Our target was a PRC-barrel domain containing protein: MSDQLNAALPPLDDAKAEEMIGKVVLVGVTRYGGDGQVQGLEQYAGTVLRISAFEGVVLADENDGHERYLPPMLDQYLPAQPGEYCMRSNGMIVVDPDYLATWDLHARQ

The starting binder was an antibody Fv: VH: EVTLKESGPALVKPTQTLTLTCTFSGFSGSDDLPAVGWIRQPPGKALEWLANIWSDFALAYNPSLKNRLTISKDTSKNQVVLTMTNMDPVDTATYYCARPPEAGGPVWGQGTMVTVSS VL: DIQMTQSPSSLSASVGDRVTITCLASEDISKFLAWYQQKPGKAPKLLIYAADNLQSGVPSRFSGSGSGTDYTLTISSLQPEDFATYYCQQYKNYPLTFGGGTKVEIK

The predicted pose of the binder on its target:
């Protein structure tokens, strides 16, 4: 699975973008080597500050307040079921995030 | 206040690979780098978008430059790197890195002129 | 791809003139449109974002308007430093595309 996107991305979903402002997203990124082994895991939660096609989804990281930049393809941000989510990377618990967004990245050939 | 500066070779021979670097100044090293795009402008011609990067897992490339472009972030150096393979004299242009219009700071770097000739 | 048709391609004007530049998008871009000013040998400078928002530090004689597919940049009273080429850019959809430019020249 390629982690690169073609320029023919879907248009920004304006209604969902407006709905996502101020909401909490739990993010997970898993990186795999050429042999299929996990080489890295990054997880964090953040509050959506702003969204545009060019800038993407901008989060304020709940831990340190720093800005995080995520893809503008809003169909990749899935509503989360209510509950407590334990982040495997650091053991922290995120309570009732609004959205989940995860990516699996494979070594580029 | 965050600013951008392009760097790279001024002269490239046909078929060579161009590597351009966009360096952020005034940026805290603990933050994820902002989304950035690359745009070029041939002398006397219109602007052409090349690529965007939001993260190393979220990229977009101009399809007319199919398979010639690679963009990546190097957060440890506060840099975004663009590589363009198989350069041709028609690729002679000023290359810019730019932040999104809605980011509130300087939008474009100064640009770096790249000439492709024998 | 969203095509941006910018008009006119050039115009001649005097200091003090009102100048209007138009961009037409091939489909609705929902005000995801920026206007840039570019002087020879310089990088483009952002003037207007989101169709009608003035970028900080840009003189109030510049304004943007429009919605849907039709967008306009207006300079209410042209100044000597405004002689430049102006570009519109849509950022609603990829690939990001620019208008062909409007060169504003001294009459």
């Amino acid at each position: 699975m390629s982690d690169q996107l073609n320029a023919a991305l879907p248009p920004l979903d304006d209604a969902k973008a407006e709905e996502m402002i101020g909401k909490v997203v739990l993010v997970g990124v898993t990186r795999y080597g050429g042999d299929g082994q996990v080489q890295g895991l990054e997880q964090y939660a953040g509050t959506v500050l702003r969204i545009s096609a060019f800038e993407g989804v901008v989060l304020a990281d709940e831990n340190d307040g720093h800005e995080r930049y995520l893809p503008p393809m809003l169909d990749q941000y899935l509503p989360a079921q209510p509950g407590e989510y334990c982040m495997r990377s650091n053991g922290m618990i995120v309570v009732d995030p609004d959205y989940l967004a995860t990516w699996d990245l494979h070594a580029r050939q | 206040e965050v600013t951008l500066k392009e760097s790279g070779p001024a002269l490239v021979k046909p078929t060579q690979t161009l590597t351009l670097t966009c360096t952020f100044s005034g940026f805290s090293g603990s933050d994820d780098l902002p989304a950035v795009g690359w745009i070029r402008q041939p002398p006397g011609k219109a602007l052409e978008w090349l690529a965007n990067i939001w993260s190393d897992f979220a990229l977009a490339y101009n399809p007319s430059l199919k398979n010639r472009l690679t963009i990546s972030k190097d957060t440890s150096k506060n840099q975004v790197v663009l590589t363009m393979t198989n350069m041709d004299p028609v690729d002679t242009a000023t290359y810019y890195c730019a932040r999104p219009p809605e980011a509130g700071g300087p939008v474009w770097g100064q640009g770096t002129m790249v000439t492709v000739s024998s | 791809d969203i095509q941006m048709t910018q008009s006119p391609s050039s115009l001649s004007a005097s200091v003090g003139d009102r100048v209007t530049i138009t961009c037409l998008a091939s489909e609705d871009i929902s005000k995801f449109l920026a206007w840039y000013q570019q002087k020879p040998g310089k990088a483009p400078k952002l003037l207007i974002y989101a169709a009608d928002n003035l970028q900080s530090g840009v003189p109030s004689r510049f304004s943007g308007s429009g919605s849907g597919t039709d967008y306009t940049l207006t300079i209410s009273s042209l100044q000597p430093e405004d002689f430049a080429t102006y570009y519109c850019q849509q950022y609603k959809n990829y690939p990001l595309t620019f208008g062909g430019g409007t060169k504003v020249e001294i009459k």

The site on the target included loop residues L9, L12, A53 to G56 and P71 to M73, along with strands carrying R31, H66 to L70, and W103 to H106. Every structure and binding effect here was computed, and none was measured. Antibody residues are marked HC (heavy chain) or LC (light chain), unmarked residues are the target's, and numbering is sequential along each chain. Each design was built on and compared with the best so far, the reference.

We began with HC D32E in CDR-H1. The starting antibody had no reliable pose, so the aspartate's contacts were unknown. Predicted binding was improved, and this became the reference. The glutamate only grazed target R68 and Y69, too little to explain the gain.

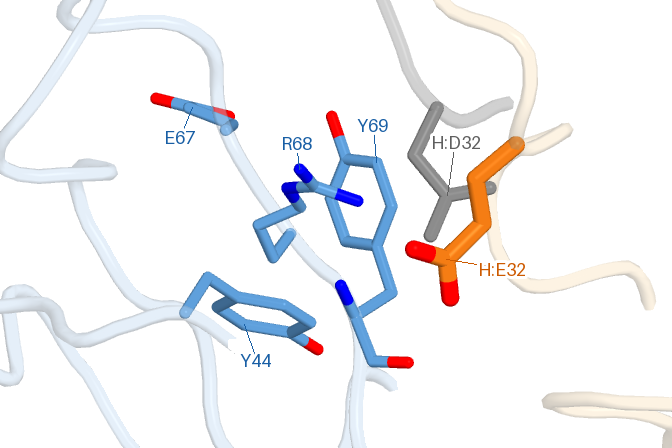
HC D32E, with the old side chain gray, the new one orange, and target Y44, E67, R68 and Y69 blue. Here and below, any dashes link polar atoms that lie close in one sampled model; some don't hold up in repeat predictions, and the text doesn't count them.

Next came HC P34V and HC L59K. The proline had rested on target Y69, and the leucine had brushed L5. The pair outperformed the reference in silico and was kept. Valine stayed on Y69, lysine skimmed L9, and the pose shifted: some CDR-H2 contacts disappeared, while HC E32 formed a salt bridge with R31 and HC L33 met W103. That rearrangement may have mattered more than either side chain.

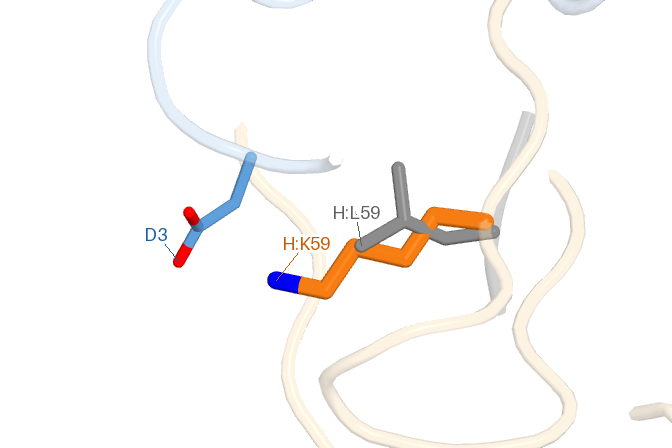
HC L59K near target D3, with the old binder laid onto the new pose.

In CDR-H3, HC P101L replaced a proline lying against target F54. Predicted binding was essentially unchanged, so the reference stood. Leucine scarcely reached Y69, and contacts gained elsewhere with Y69 and H66 apparently offset losses at target F54 and E55.

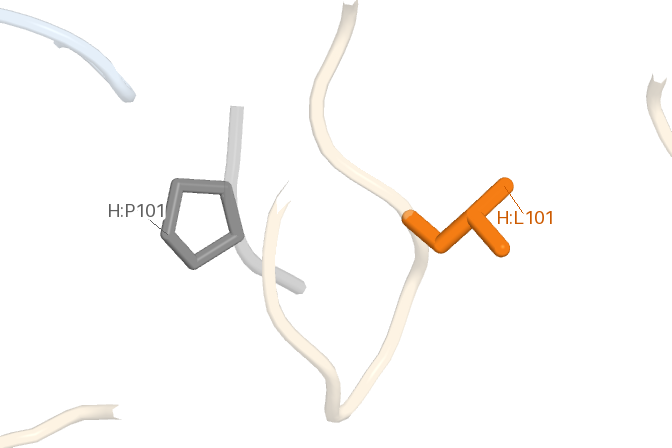
HC P101L, with the old binder laid onto the new pose.

HC P101W and HC E102L then changed residues touching target F54 and Y69, respectively. This design was predicted to bind more weakly and was dropped. Both newcomers kept those partners, and tryptophan added E55, but HC A35 and HC P100 lost contacts with that loop. Perhaps the extra bulk displaced them.

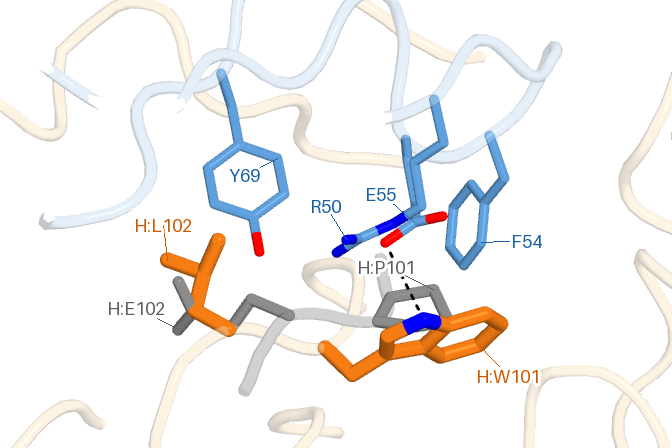
HC P101W and HC E102L with target R50, F54, E55 and Y69.

In CDR-H2, HC S55D altered a serine lightly touching target D104 and L105. The edit was predicted to be damaging and was discarded. Aspartate packed against L105, but contacts elsewhere with N6, A8 and R108 disappeared. Repulsion from D104 may have nudged the binder.

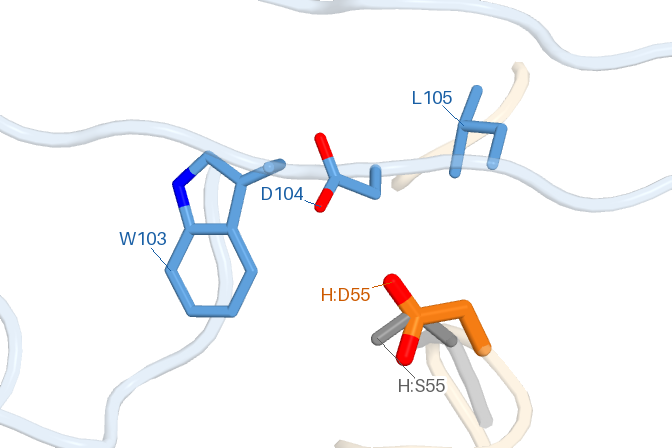
HC S55D beside target W103, D104 and L105.

Nearby, HC F57E replaced a ring that just reached target H106. It was predicted to be tolerated, leaving the reference in place. Glutamate sat near the similarly charged D104 without evident cost, possibly because this position was peripheral.

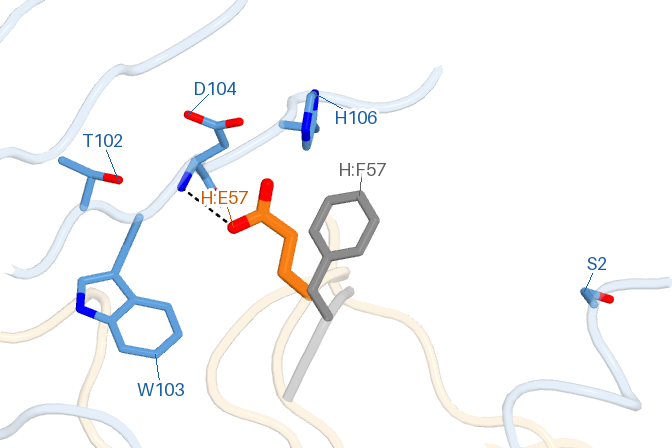
HC F57E with target W103, D104 and H106.

The next design combined HC A35P, HC W54F and LC Y94L. The alanine had contacted target F54, the tryptophan P71 and P72, and the tyrosine L9, A53 and P72. Together the edits were predicted to be advantageous, and all were carried forward. In a shifted pose, HC F54 nestled among L9, E55, G56, L70, P71 and P72. HC P35 met E55 and Y69, LC L94 retained L9 and A53, and the HC P101 backbone hydrogen-bonded to Y69. The smaller ring plausibly fitted better between the target's loops, although no edit was tested alone.

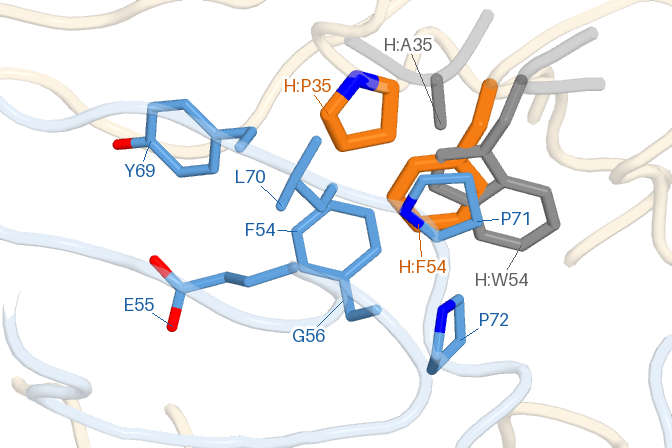
HC W54F and HC A35P among target F54 to G56 and Y69 to P72.

HC F54A and HC F57L changed that enclosed ring and the one skimming target M73, D104 and H106. Predicted binding was sharply reduced, and both phenylalanines stayed. Alanine hardly reached P71, while leucine grazed L9 and M73. Since HC position 57 had tolerated glutamate, the emptied pocket was the likelier cause.

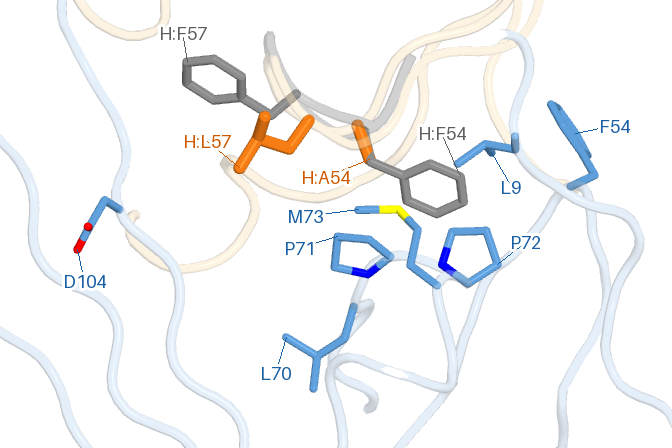
HC F54A and HC F57L with target L9, L70 to M73, and D104.

HC F57N was then paired with LC N93Y in CDR-L3. Both old residues made only glancing contacts, the phenylalanine with M73, D104 and H106, the asparagine with L12 and A53. Predicted binding stayed about level, and the pair was not adopted. HC N57 brushed M73, while LC Y93 packed against D14 and hydrogen-bonded to it. Small losses, including LC Y91's contact with S52, may have cancelled that gain.

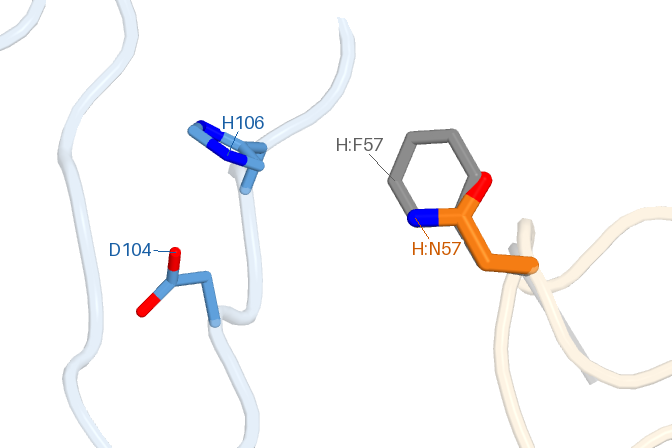
HC F57N near target D104 and H106.

Another design made HC P35L, HC F54L and HC P101Q. The old residues had, respectively, touched E55 and Y69, filled the pocket beside P71, and made a backbone hydrogen bond to Y69. It underperformed badly in silico and was set aside. Glutamine kept the backbone bond, but HC L35 moved to target F54 and P72, and HC L54 reached only P71 and M73. Losing the ring's broad packing was again a plausible cause, though not isolated.

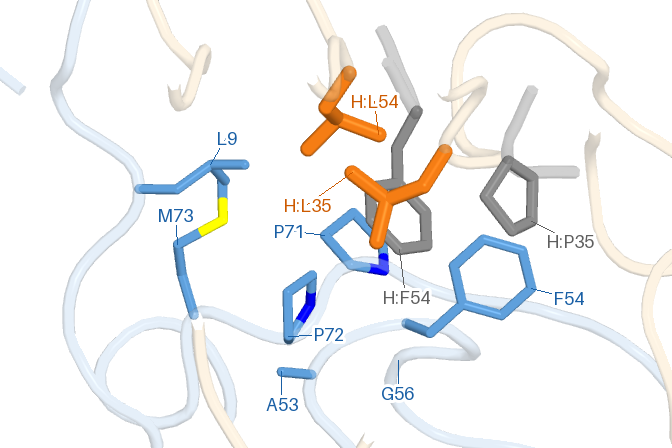
HC F54L and HC P35L with target L9, F54 and P71 to M73.

HC A58L and HC E102Q replaced an alanine against P71 and M73 and a glutamate grazing Y69. The result was predicted to bind far more weakly, so the reference held. Leucine added L9 and glutamine hydrogen-bonded to Y69, yet HC F54 lost L70 and LC Y91 lost its backbone bond with A53. The leucine may have wedged the surfaces apart.

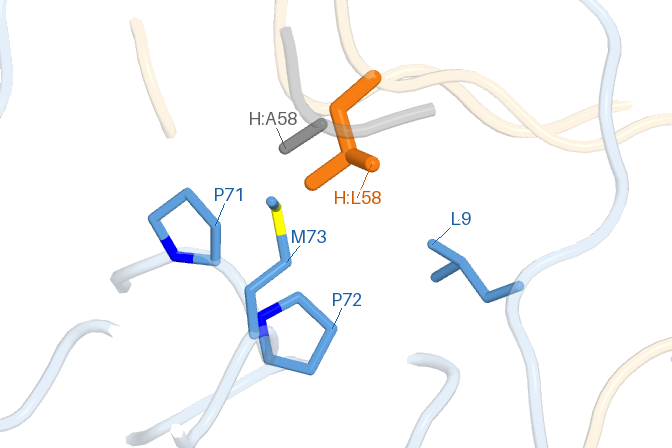
HC A58L among target L9, P71, P72 and M73.

LC N93Y returned, now with HC A103G. The asparagine had skimmed L12 and A53, and the alanine had no lasting contact. This design was predicted to bind more tightly and became the reference. Tyrosine lay against L12 and D14, hydrogen-bonding to the latter, while the glycine backbone bonded to E67. Glycine's flexibility may have let CDR-H3 approach that strand, but the edits' separate shares remained unknown.

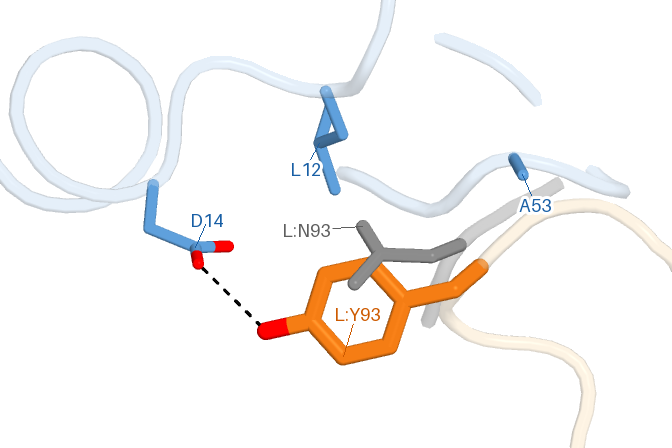
LC N93Y with target L12, D14 and A53.

HC V34N and HC P100Y changed residues resting on Y69, the proline also touching target F54. Predicted binding was reduced, and neither was kept. Those contacts survived and tyrosine added E55, but HC E102 and HC G103 lost their hydrogen bonds with E67. The large ring possibly pushed CDR-H3 off the strand.

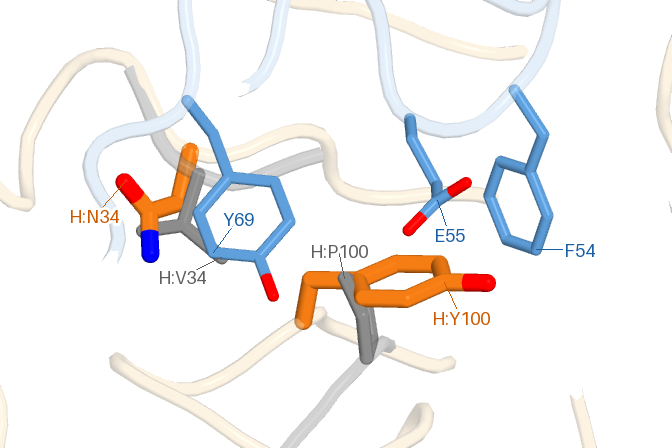
HC P100Y and HC V34N beside target F54, E55 and Y69.

HC A60V came with LC Y91F. The alanine had touched L9, and the tyrosine had held target F54 through packing and a backbone hydrogen bond. The pair underperformed in silico and was rejected. Both positions kept their partners, and LC F91 added S52 and A53. However, hydrogen bonds from HC K59 to L9 and from CDR-H3 to E67 vanished, probably outweighing the additions.

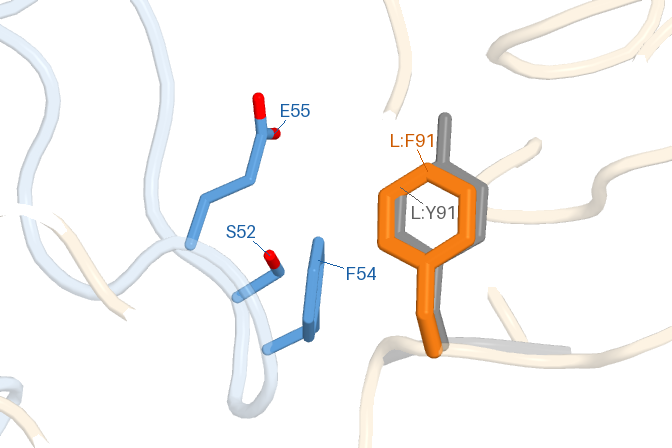
LC Y91F with target S52, F54 and E55.

HC P106M replaced a proline packed against target F54. This single edit was predicted to be advantageous and entered the reference. Methionine kept that contact, HC N52 joined it, and LC Y91 moved its packing to E55. A flexible hydrophobic side chain presumably fitted the target's ring better.

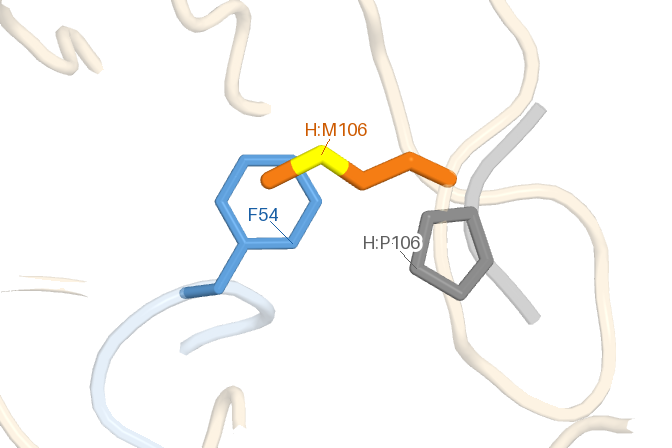
HC P106M beside target F54.

Back in CDR-H1, HC S30T, HC L33F and HC P35L came together. The serine had brushed E42, the leucine had covered P71, W103 and L105, and the proline had touched E55 and Y69. The combination was predicted to be damaging and was dropped. Threonine grazed R31 and E42, phenylalanine traded L105 for V29 and L70, and HC L35 kept the proline's partners. HC V34 lost Y69 and LC Y91 lost its backbone bond with target F54, suggesting that added bulk disturbed the fit.

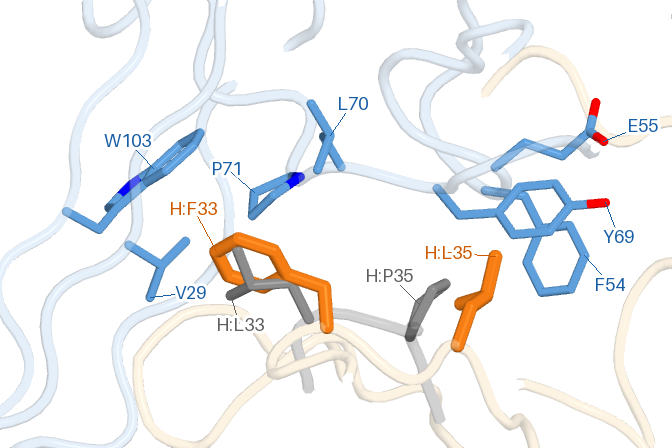
HC L33F and HC P35L with target V29, E55, Y69 to P71, and W103.

The best design was therefore the one that added HC P106M. It also carried HC D32E, HC P34V, HC A35P, HC W54F, HC L59K, HC A103G, LC N93Y and LC Y94L, and it far outperformed the start in silico, with a confidently modelled interface.

Its sequence was: VH: EVTLKESGPALVKPTQTLTLTCTFSGFSGSDELVPVGWIRQPPGKALEWLANIFSDFAKAYNPSLKNRLTISKDTSKNQVVLTMTNMDPVDTATYYCARPPEGGGMVWGQGTMVTVSS VL: DIQMTQSPSSLSASVGDRVTITCLASEDISKFLAWYQQKPGKAPKLLIYAADNLQSGVPSRFSGSGSGTDYTLTISSLQPEDFATYYCQQYKYLPLTFGGGTKVEIK

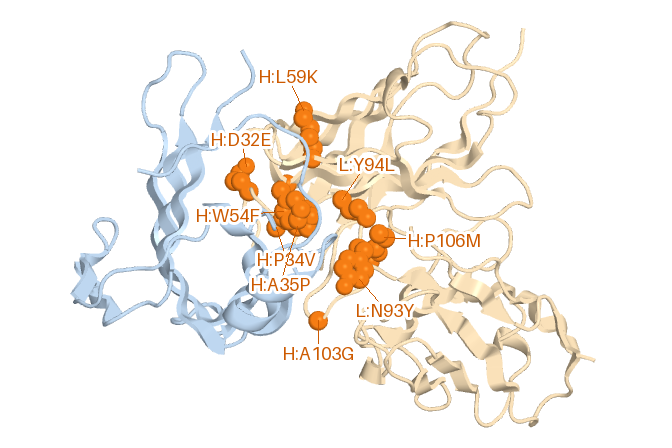
The whole final complex, with the target pale blue, the binder pale orange and side chains that differ from the start as orange spheres.

So what did this target want? The predictions favored phenylalanine at HC 54, between target L9, G56 and P71, and hydrophobic packing around target F54 from HC P100, HC M106 and LC L96. They favored compact side chains at HC 34 and 35 against Y69, with HC E32 against R31 and HC L33 against W103. The best design also placed LC Y93 at D14 and made backbone hydrogen bonds from HC K59 to L9, HC G103 to E67, and CDR-L3 to target A53 and F54. HC 57 accepted polar replacements.

The predictions argued against aspartate at HC 55 and, on the evidence of combined edits, against losing the ring at HC 54 or adding bulk at HC 35, 58 or 100 beyond what the best design carried. Extra contacts tended not to help when they came at the cost of backbone hydrogen bonds along the target's strand and loops.